# Editing a minibinder against a Pseudanabaenaceae pentapeptide repeat protein

The binder covers a patch of loops on its target, a pentapeptide repeat-containing protein from Pseudanabaenaceae. These loops mix hydrophobic side chains with polar and charged ones.

Target sequence: MTEELPSNLILVEQQPARPVRTLQALIKLYADGHRNFSGSDLRGVTVDILDKEVQNLDLHEVILTGSNLKAVILRGSENFKVDLCGADLSNCNLEGADLSKCRIDQCNFSNANLKKANLSGVSCRGSDFIKANVQIINSYSGDFAASNFIE

Starting binder, a helical design of 72 residues: QSIYEKLMEAVENVLSNARSEGRMSESKFRRALSEMRKRVEQIRREAGGASAKEIRRKVYDALYEVLDEVNQ

In silico complex, binder last:
């Protein structure tokens, strides 16, 4: 028998964070099955569809808790999708971020700084904005059905 | 090869890939490509002393505007 007996240990299983500094590292590690990128520094990173390697971005359920995403450009379009559905973006700095036309359903934005963020045209159903800073956001044409903005 | 020629080549490749993968119709592809040629030429004429980084950003922004336009 090669498997361990069921354990009664009172250890809290933790997934170690793998903070990243580039979009390329994020994409490669995500493709390898990593999900926890808490504390990443991705300031000013752009999903550049003119780069052959980044034309559709699937980061669903990615964990970026407490990351610095200030001024990131993660623009979506009909022809080039950006999917962050189910992502944990709590405690992120997203000031001035461009998330326009992204898919951000079921995301956790609690305690995130979204000041001046562009959320125009997003799909953002069932997302959590509790205690988020949403001052001066652009939400034109966004779908925020069932999202929670209670401070 | 100038930065404008390199960027227009990248635009053509991106749009051609979208078409071949079924993410863009032939009609939308032709309109987007034609409009992007006009936008890149206008950026070239109006760039002044803009850096390569600034020019790339202008072309990138124009591409998204054109994509929105053809998908309406």
């Amino acid at each position: 028998m090669t498997e361990e007996l069921p354990s009664n240990l009172i250890l809290v299983e933790q997934q170690p964070a793998r903070p990243v500094r580039t979009l390329q590292a994020l994409i490669k590690l995500y493709a390898d099955g990593h999900r926890n990128f808490s504390g990443s520094d991705l300031r000013g990173v752009t999903v550049d569809i003119l780069d052959k390697e980044v034309q559709n971005l699937d980061l669903h359920e990615v964990i970026l808790t407490g990351s610095n995403l200030k001024a990131v450009i993660l623009r979506g379009s009909e022809n080039f999708k950006v999917d962050l559905c189910g992502a944990d973006l709590s405690n992120c700095n997203l000031e001035g971020a461009d998330l326009s036309k992204c898919r951000i359903d079921q995301c956790n934005f609690s305690n995130a700084n979204l000041k001046k963020a562009n959320l125009s045209g997003v799909s953002c159903r069932g997302s959590d904005f509790i205690k988020a800073n949403v001052q001066i956001i652009n939400s034109y044409s966004g779908d925020f059905a069932a999202s929670n903005f209670i401070e | 090869q100038s930065i404008y020629e390199k960027l227009m080549e990248a635009v053509e490749n991106v749009l051609s890939n979208a078409r071949s993968e079924g993410r863009m119709s032939e009609s939308k592809f032709r309109r987007a490509l034609s409009e992007m040629r006009k936008r890149v030429e206008q950026i070239r004429r109006e760039a002044g002393g803009a850096s390569a980084k600034e020019i790339r950003r202008k072309v990138y922004d124009a591409l998204y505007e054109v994509l929105d336009e053809v998908n309406q």

Every structure and binding outcome described here is computed rather than measured. Each mutant is made from, and compared with, the best design so far, called the parent sequence.

## Leu67 to Met

Q: Leu67, in the binder's third helix, rests against the target's Asn79 and Phe80. How does Met fare there?

A: Predicted affinity is lower, and Leu stays. Met67 keeps the contact with Asn79 but loses Phe80, which may be the cost in this setting.

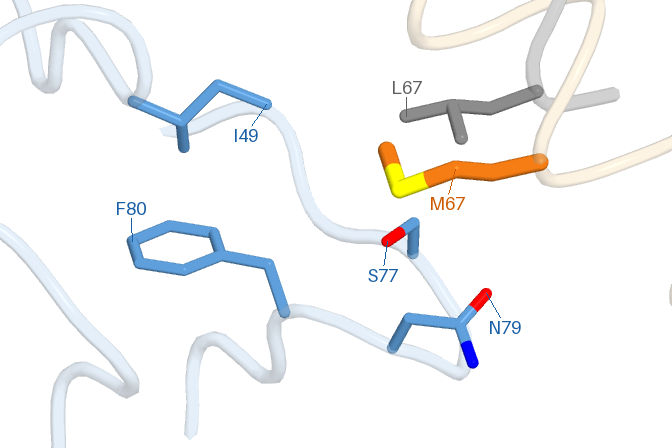
Leu67 to Met, with the old side chain gray, the new one orange, and target residues Ile49, Ser77, Asn79 and Phe80 blue. These views use one predicted model apiece and draw its polar contacts as dashes; the description keeps to bonds found in a majority of the models.

## Arg23 to Trp

Q: Arg23, in a binder loop, forms hydrogen bonds with the target's Asn79. What does Trp do in its place?

A: Predicted affinity is about the same, so the parent sequence stands. Trp23 keeps the backbone hydrogen bond and lies against the target's Asn56, Asn79, Phe80 and Lys81. Losses elsewhere may offset this: binder Val14 and Ala18 leave Phe80, and binder Tyr60 loses its hydrogen bond to target Val47.

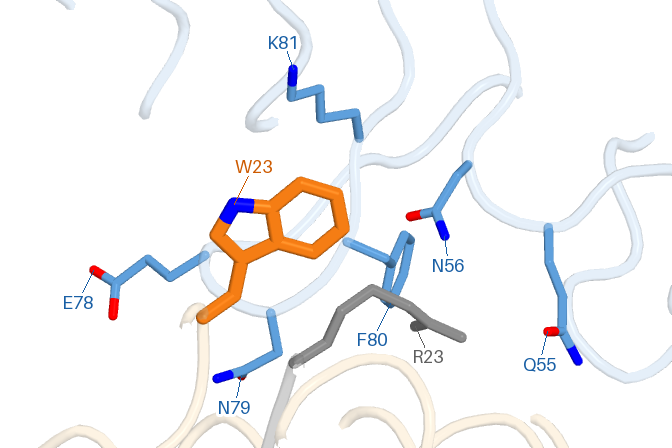
Arg23 to Trp beside target Asn56, Asn79, Phe80 and Lys81.

## Leu67 to Tyr

Q: What if binder Leu67, touching target Asn79 and Phe80, becomes the larger Tyr?

A: The mutant is inferior by the score and is dropped. Tyr67 touches target Ser77 and Asn79 but not Phe80, which also loses binder Val14 and Ala18. The bulky ring may disturb the surrounding fit.

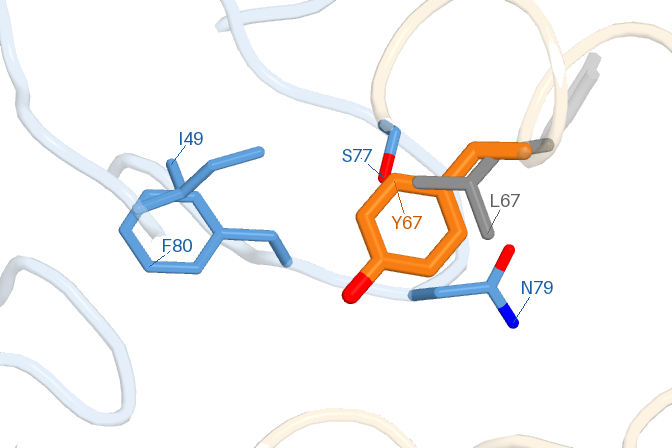
Leu67 to Tyr among target Ser77, Asn79 and Phe80.

## Tyr60 to Ile

Q: Tyr60, in the binder's third helix, touches target Asp48 and Ile73 and hydrogen bonds to the backbone of Val47. How does Ile compare?

A: Predicted affinity is higher, and Ile60 enters the parent sequence. It gives up the hydrogen bond and sits against target Asp48, Ile49 and Leu50. A branched hydrocarbon probably suits the similar side chains of Ile49 and Leu50.

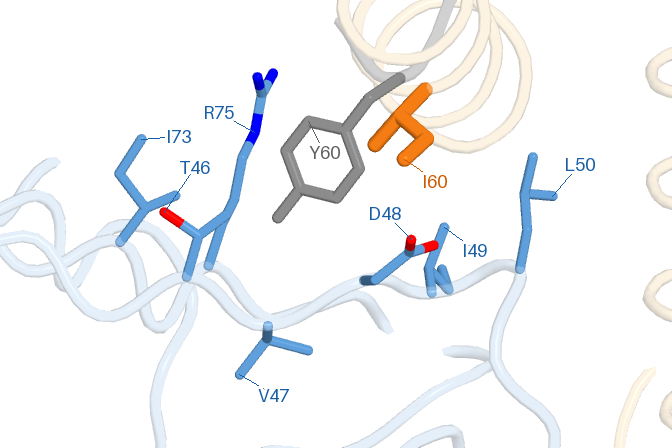
Tyr60 to Ile with target Val47, Asp48, Ile49, Leu50 and Ile73.

## Arg57 to Ala, Ile60 to Val and Asp61 to Ser

Q: In the binder's third helix, Arg57 grazes target Thr46, Ile60 meets target Asp48, Ile49 and Leu50, and Asp61 now has no lasting contact. What if they shrink to Ala, Val and Ser?

A: This mutant is inferior by the score, and no edit is kept. Val60 reaches only Leu50, Ala57 has no stable partner, and Ser61 brushes target Arg75. Thinner packing at position 60 is plausibly involved, but the edits cannot be separated.

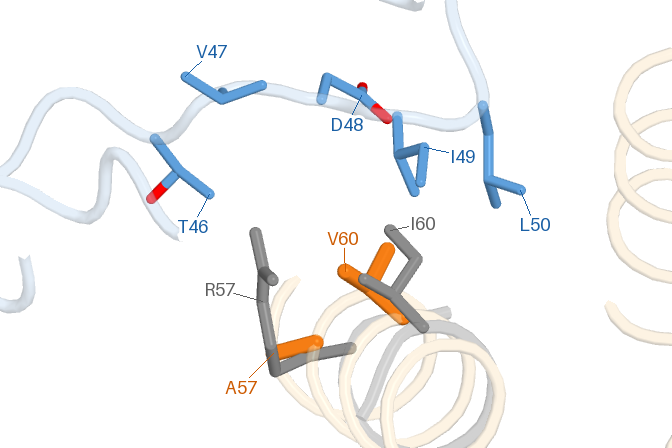
Ile60 to Val and Arg57 to Ala near target Thr46, Asp48, Ile49 and Leu50.

## Leu63 to Gln

Q: Leu63, in the binder's third helix, only brushes target Ile49 and Leu50. What follows from changing it to Gln?

A: Predicted affinity is far lower, so Leu remains. The binder can no longer be placed reliably on the target. A polar amide may be unwelcome beside this hydrophobic pair, or Leu63 may support the binder's own fold.

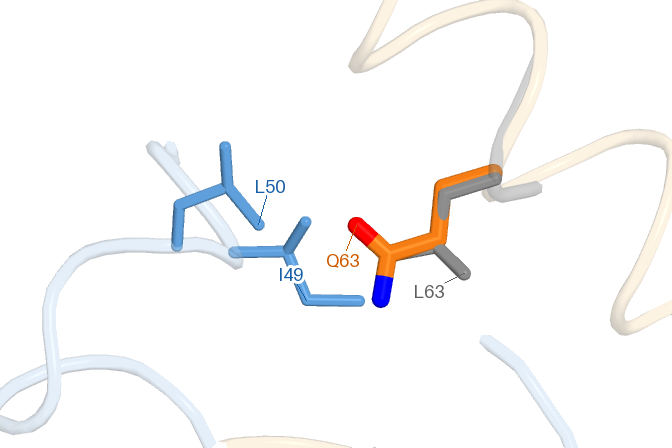
Leu63 to Gln, overlaid on the parent's pose, with target Ile49 and Leu50.

## Arg23 to Trp, with Ile60 present

Q: Binder Arg23 now touches target Asn56 as well as hydrogen bonding to Asn79. How does Trp fare in this parent sequence?

A: It is superior by the score and is carried forward. Trp23 again spreads over target Asn56, Asn79, Phe80 and Lys81 and keeps the backbone hydrogen bond. The two backgrounds differ only at position 60, so the value of Trp appears to depend on that residue. Perhaps it helps that there is no Tyr60 hydrogen bond left to lose.

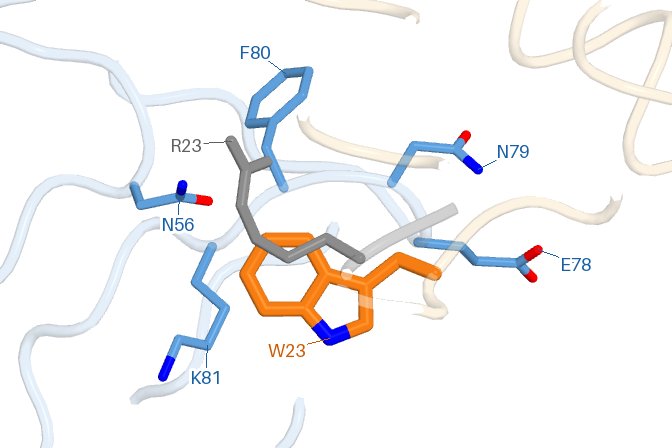
Arg23 to Trp with target Asn56, Asn79, Phe80 and Lys81.

## Glu21 to Lys, Glu26 to Asp and Leu67 to Met

Q: Glu21 and Glu26, in the binder's first and second helices, make no lasting target contact, while Leu67 meets target Asn79 and Phe80. What if they become Lys, Asp and Met?

A: Predicted affinity is higher, and all three edits join the parent sequence. Lys21 grazes target Gln55 and Asn56, Asp26 has no steady partner, and Met67 lies on target Ser77 and Asn79. Binder Val14 also gains target Ile49. Met67 alone was inferior in the starting design, so its companions or the changed background may matter, and no single edit can take the credit.

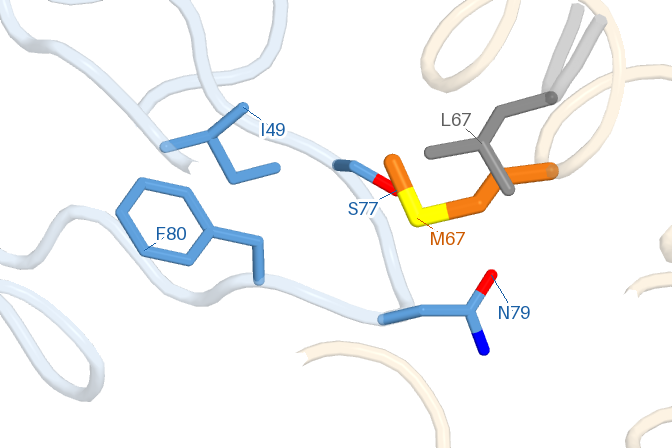
Leu67 to Met near target Ile49, Ser77, Asn79 and Phe80.

## Val14 to Ile, Arg56 to His and Leu63 to Val

Q: Val14, in the binder's first helix, touches target Ile49 and Leu50. In the third helix, Arg56 forms a salt bridge with target Asp48 and touches Leu50, while Leu63 meets Ile49. How do Ile, His and Val compare?

A: The combination is inferior by the score and is set aside. Ile14 and Val63 both touch Ile49, but Ile14 misses Leu50. His56 replaces the salt bridge with a hydrogen bond. Since His is mostly uncharged, weaker attraction to Asp48 is one possible cause.

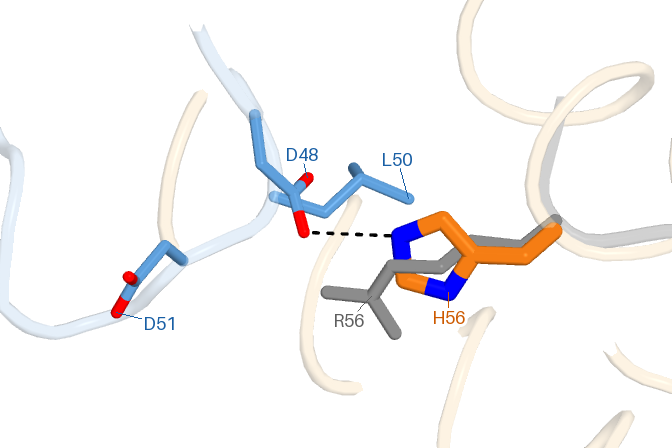
Arg56 to His beside target Asp48, Leu50 and Asp51.

## Arg56 to Leu

Q: Binder Arg56 pairs with target Asp48 and leans on Leu50. What happens with Leu as the only edit?

A: Predicted affinity is much lower, and Arg stays. Leu56 just grazes Leu50 and cannot pair with Asp48. This suggests that Arg contributes both positive charge and reach.

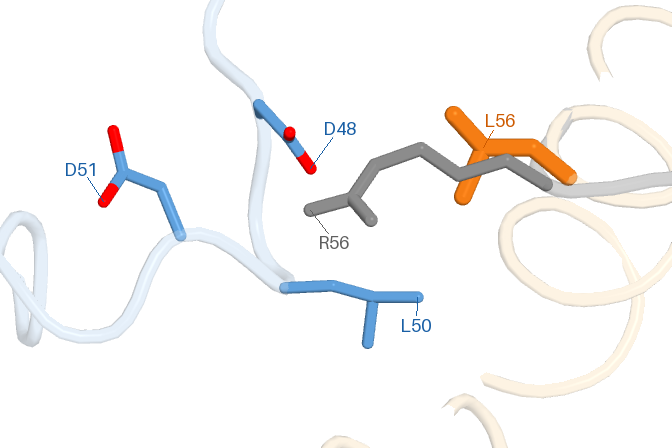
Arg56 to Leu with target Asp48, Leu50 and Asp51.

## Met67 to Asn

Q: Binder Met67 lies on two polar target residues, Ser77 and Asn79. How does Asn fare here?

A: It is inferior by the score, so Met is retained. Asn67 touches only Asn79, and binder Trp23 loses its backbone hydrogen bond and its contact with target Phe80. The shorter, polar side chain probably fills this space less well.

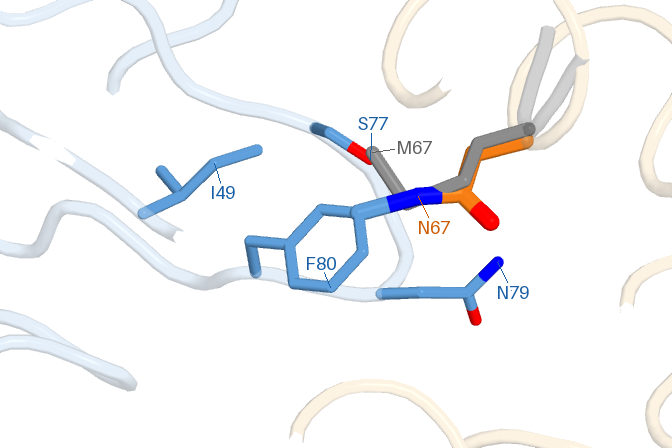
Met67 to Asn among target Ser77, Asn79 and Phe80.

## Trp23 to Arg

Q: Binder Trp23 covers target Asn56, Asn79, Phe80 and Lys81. What does a return to Arg do?

A: Predicted affinity is lower, and the parent sequence keeps Trp. Arg23 holds the backbone hydrogen bond to Asn79 but rests only against Lys81, bringing two positive charges close. Lost packing and repulsion may both contribute.

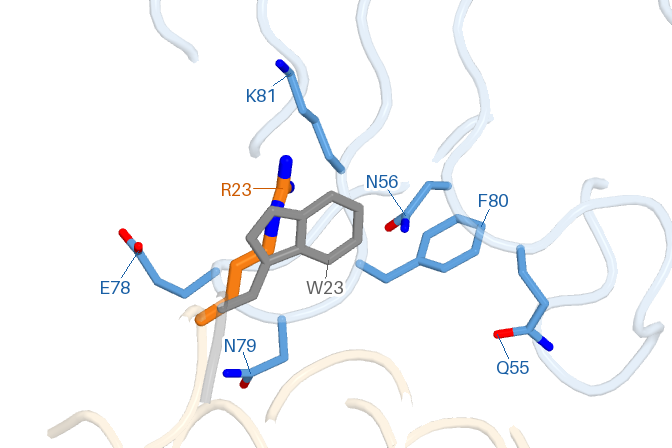
Trp23 to Arg near target Asn56, Asn79, Phe80 and Lys81.

## Leu63 to Glu

Q: Binder Leu63 sits against target Ile49. What if it becomes Glu?

A: The mutant is far inferior by the score and is discarded. No dependable arrangement of the complex emerges. As with Gln, the likely problem is polarity in hydrophobic surroundings, where a charged group is costly to strip of water.

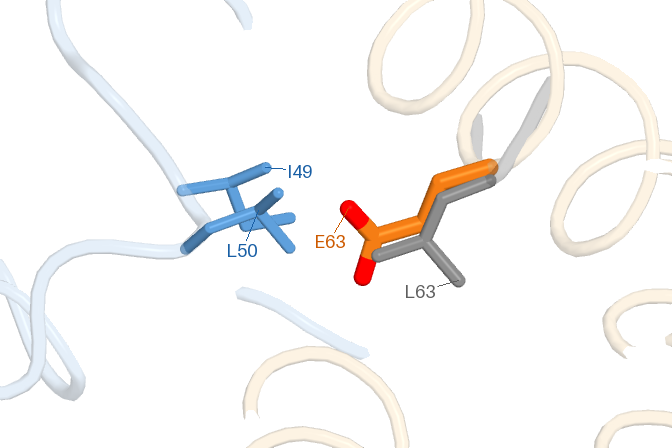
Leu63 to Glu, overlaid on the parent's pose, with target Ile49 and Leu50.

## Trp23 to Lys

Q: How does Lys compare with binder Trp23, which contacts target Asn56, Asn79, Phe80 and Lys81?

A: Predicted affinity is far lower, so Trp remains. Lys23 keeps only the backbone hydrogen bond to Asn79, and binder Val14 loses target Ile49. A slender, charged chain seems a poor substitute for the broad ring.

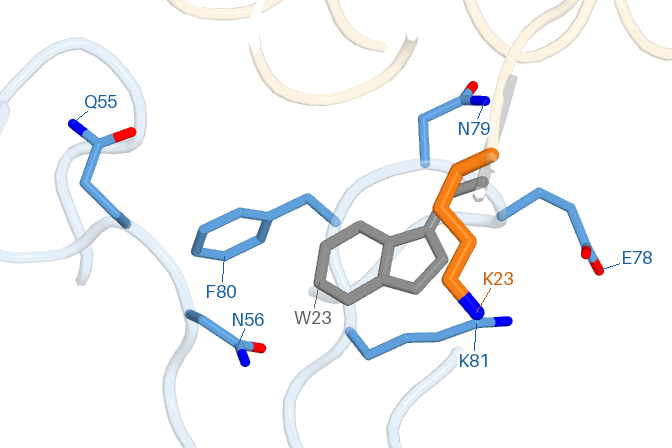
Trp23 to Lys beside target Asn56, Asn79, Phe80 and Lys81.

## Tyr64 to Ala

Q: Tyr64, in the binder's third helix, touches target Ile49, Arg75 and Ser77 and hydrogen bonds to the Arg75 backbone. What is the effect of Ala?

A: This mutant is far inferior by the score, and Tyr stays. Its placement is too uncertain for contacts to be read. A methyl group offers neither the ring's surface nor its hydroxyl, so the edit probably removes an anchor.

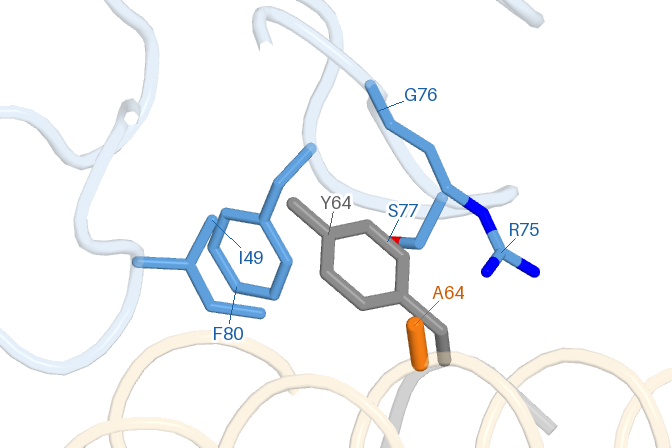
Tyr64 to Ala with target Ile49, Arg75 and Ser77.

## Trp23 to Arg, Arg30 to Glu and Ile60 to Gln

Q: Binder Trp23 covers target Asn56 and Asn79 through Lys81, Arg30 in the second helix has no stable target contact, and Ile60 meets target Ile49 and Leu50. What if they become Arg, Glu and Gln?

A: Predicted affinity is much lower, and the parent sequence is unchanged. Arg23 retains only Lys81 and the backbone bond to Asn79. Gln60 keeps its packing and adds hydrogen bonds to target Asp48 and the Ile49 backbone. Arg23 alone cost less, so Glu30, Gln60 or both probably add to the loss despite those bonds.

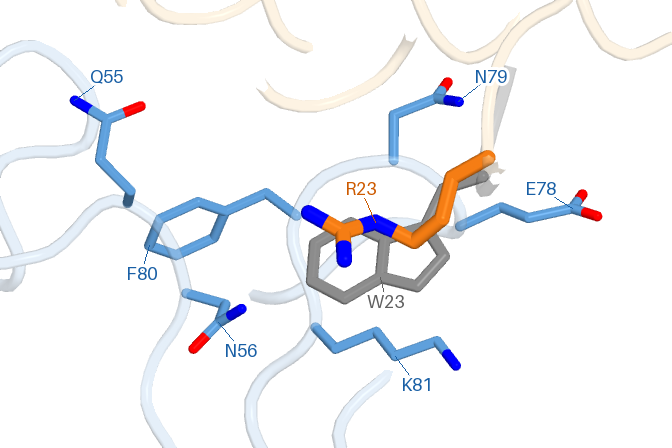
Trp23 to Arg among target Asn56, Asn79, Phe80 and Lys81.

## Asn13 to Gln

Q: Asn13, in the binder's first helix, skims target Lys52 and Gln55. What does the longer Gln do?

A: Predicted affinity is essentially unchanged, and the edit is not kept. Gln13 grazes Gln55, and binder Asn17 gains a hydrogen bond to that residue. A similar amide at the rim of the interface probably matters little.

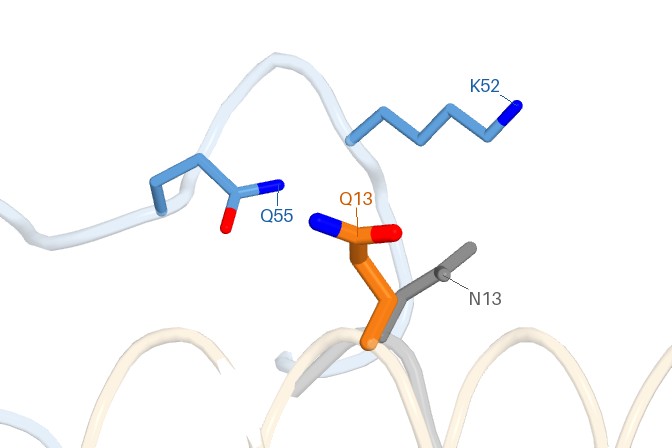
Asn13 to Gln near target Lys52 and Gln55.

## Leu7 to Ile, Tyr64 to Met and Met67 to Arg

Q: Leu7, in the binder's first helix, brushes target Leu50. Binder Tyr64 meets target Ile49, Arg75 and Ser77, and Met67 meets Ser77 and Asn79. How do Ile, Met and Arg fare?

A: Together they are far inferior by the score, and none is adopted. The prediction yields no trustworthy pose. Losing Tyr64 is a likely cause, given the Ala mutant, though the other edits may contribute.

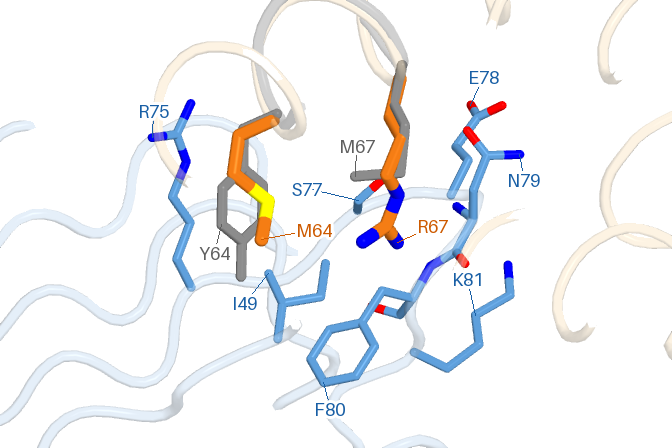
Tyr64 to Met and Met67 to Arg, overlaid on the parent's pose, with target Ile49, Arg75, Ser77 and Asn79.

## The final design

The best design carries Glu21 to Lys, Arg23 to Trp, Glu26 to Asp, Tyr60 to Ile and Leu67 to Met. It is far superior to the start by the score, and its interface is predicted with confidence.

Final sequence: QSIYEKLMEAVENVLSNARSKGWMSDSKFRRALSEMRKRVEQIRREAGGASAKEIRRKVIDALYEVMDEVNQ

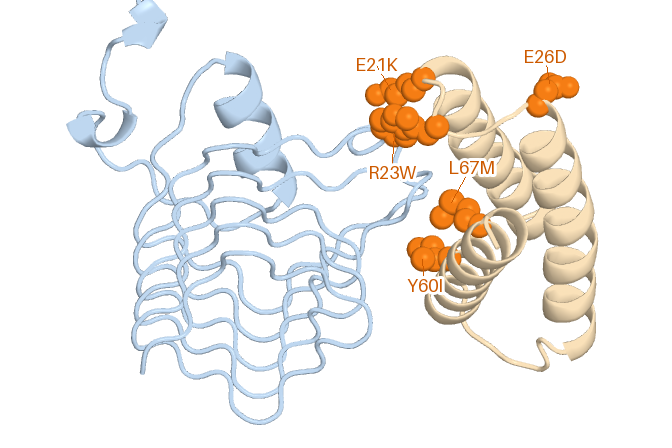
The final complex, with the target pale blue, the binder pale orange, and side chains that differ from the start as orange spheres.

## What this target wants from a binder

The predictions favor hydrophobic cover for the target's Ile49 and Leu50, supplied by binder Ala10, Val14, Ile60 and Leu63. Alongside it they favor Arg56 to pair with target Asp48, and Tyr64 to span target Ile49, Arg75 and Ser77. With Ile60 present, they prefer the broad ring of Trp23 over the target's loop from Asn79 to Lys81.

Binder position 67 seems to suit a medium-sized hydrophobic side chain, with Leu ahead in the starting design and Met present in the best. Binder Asp68 pairs with target Lys101 and Asn71 hydrogen bonds to target Asn79, though no mutant tests either.

The predictions disfavor polar residues at binder position 63, loss of the charge at 56 or the ring at 64, Tyr or Asn at 67, and Arg or Lys in place of Trp23.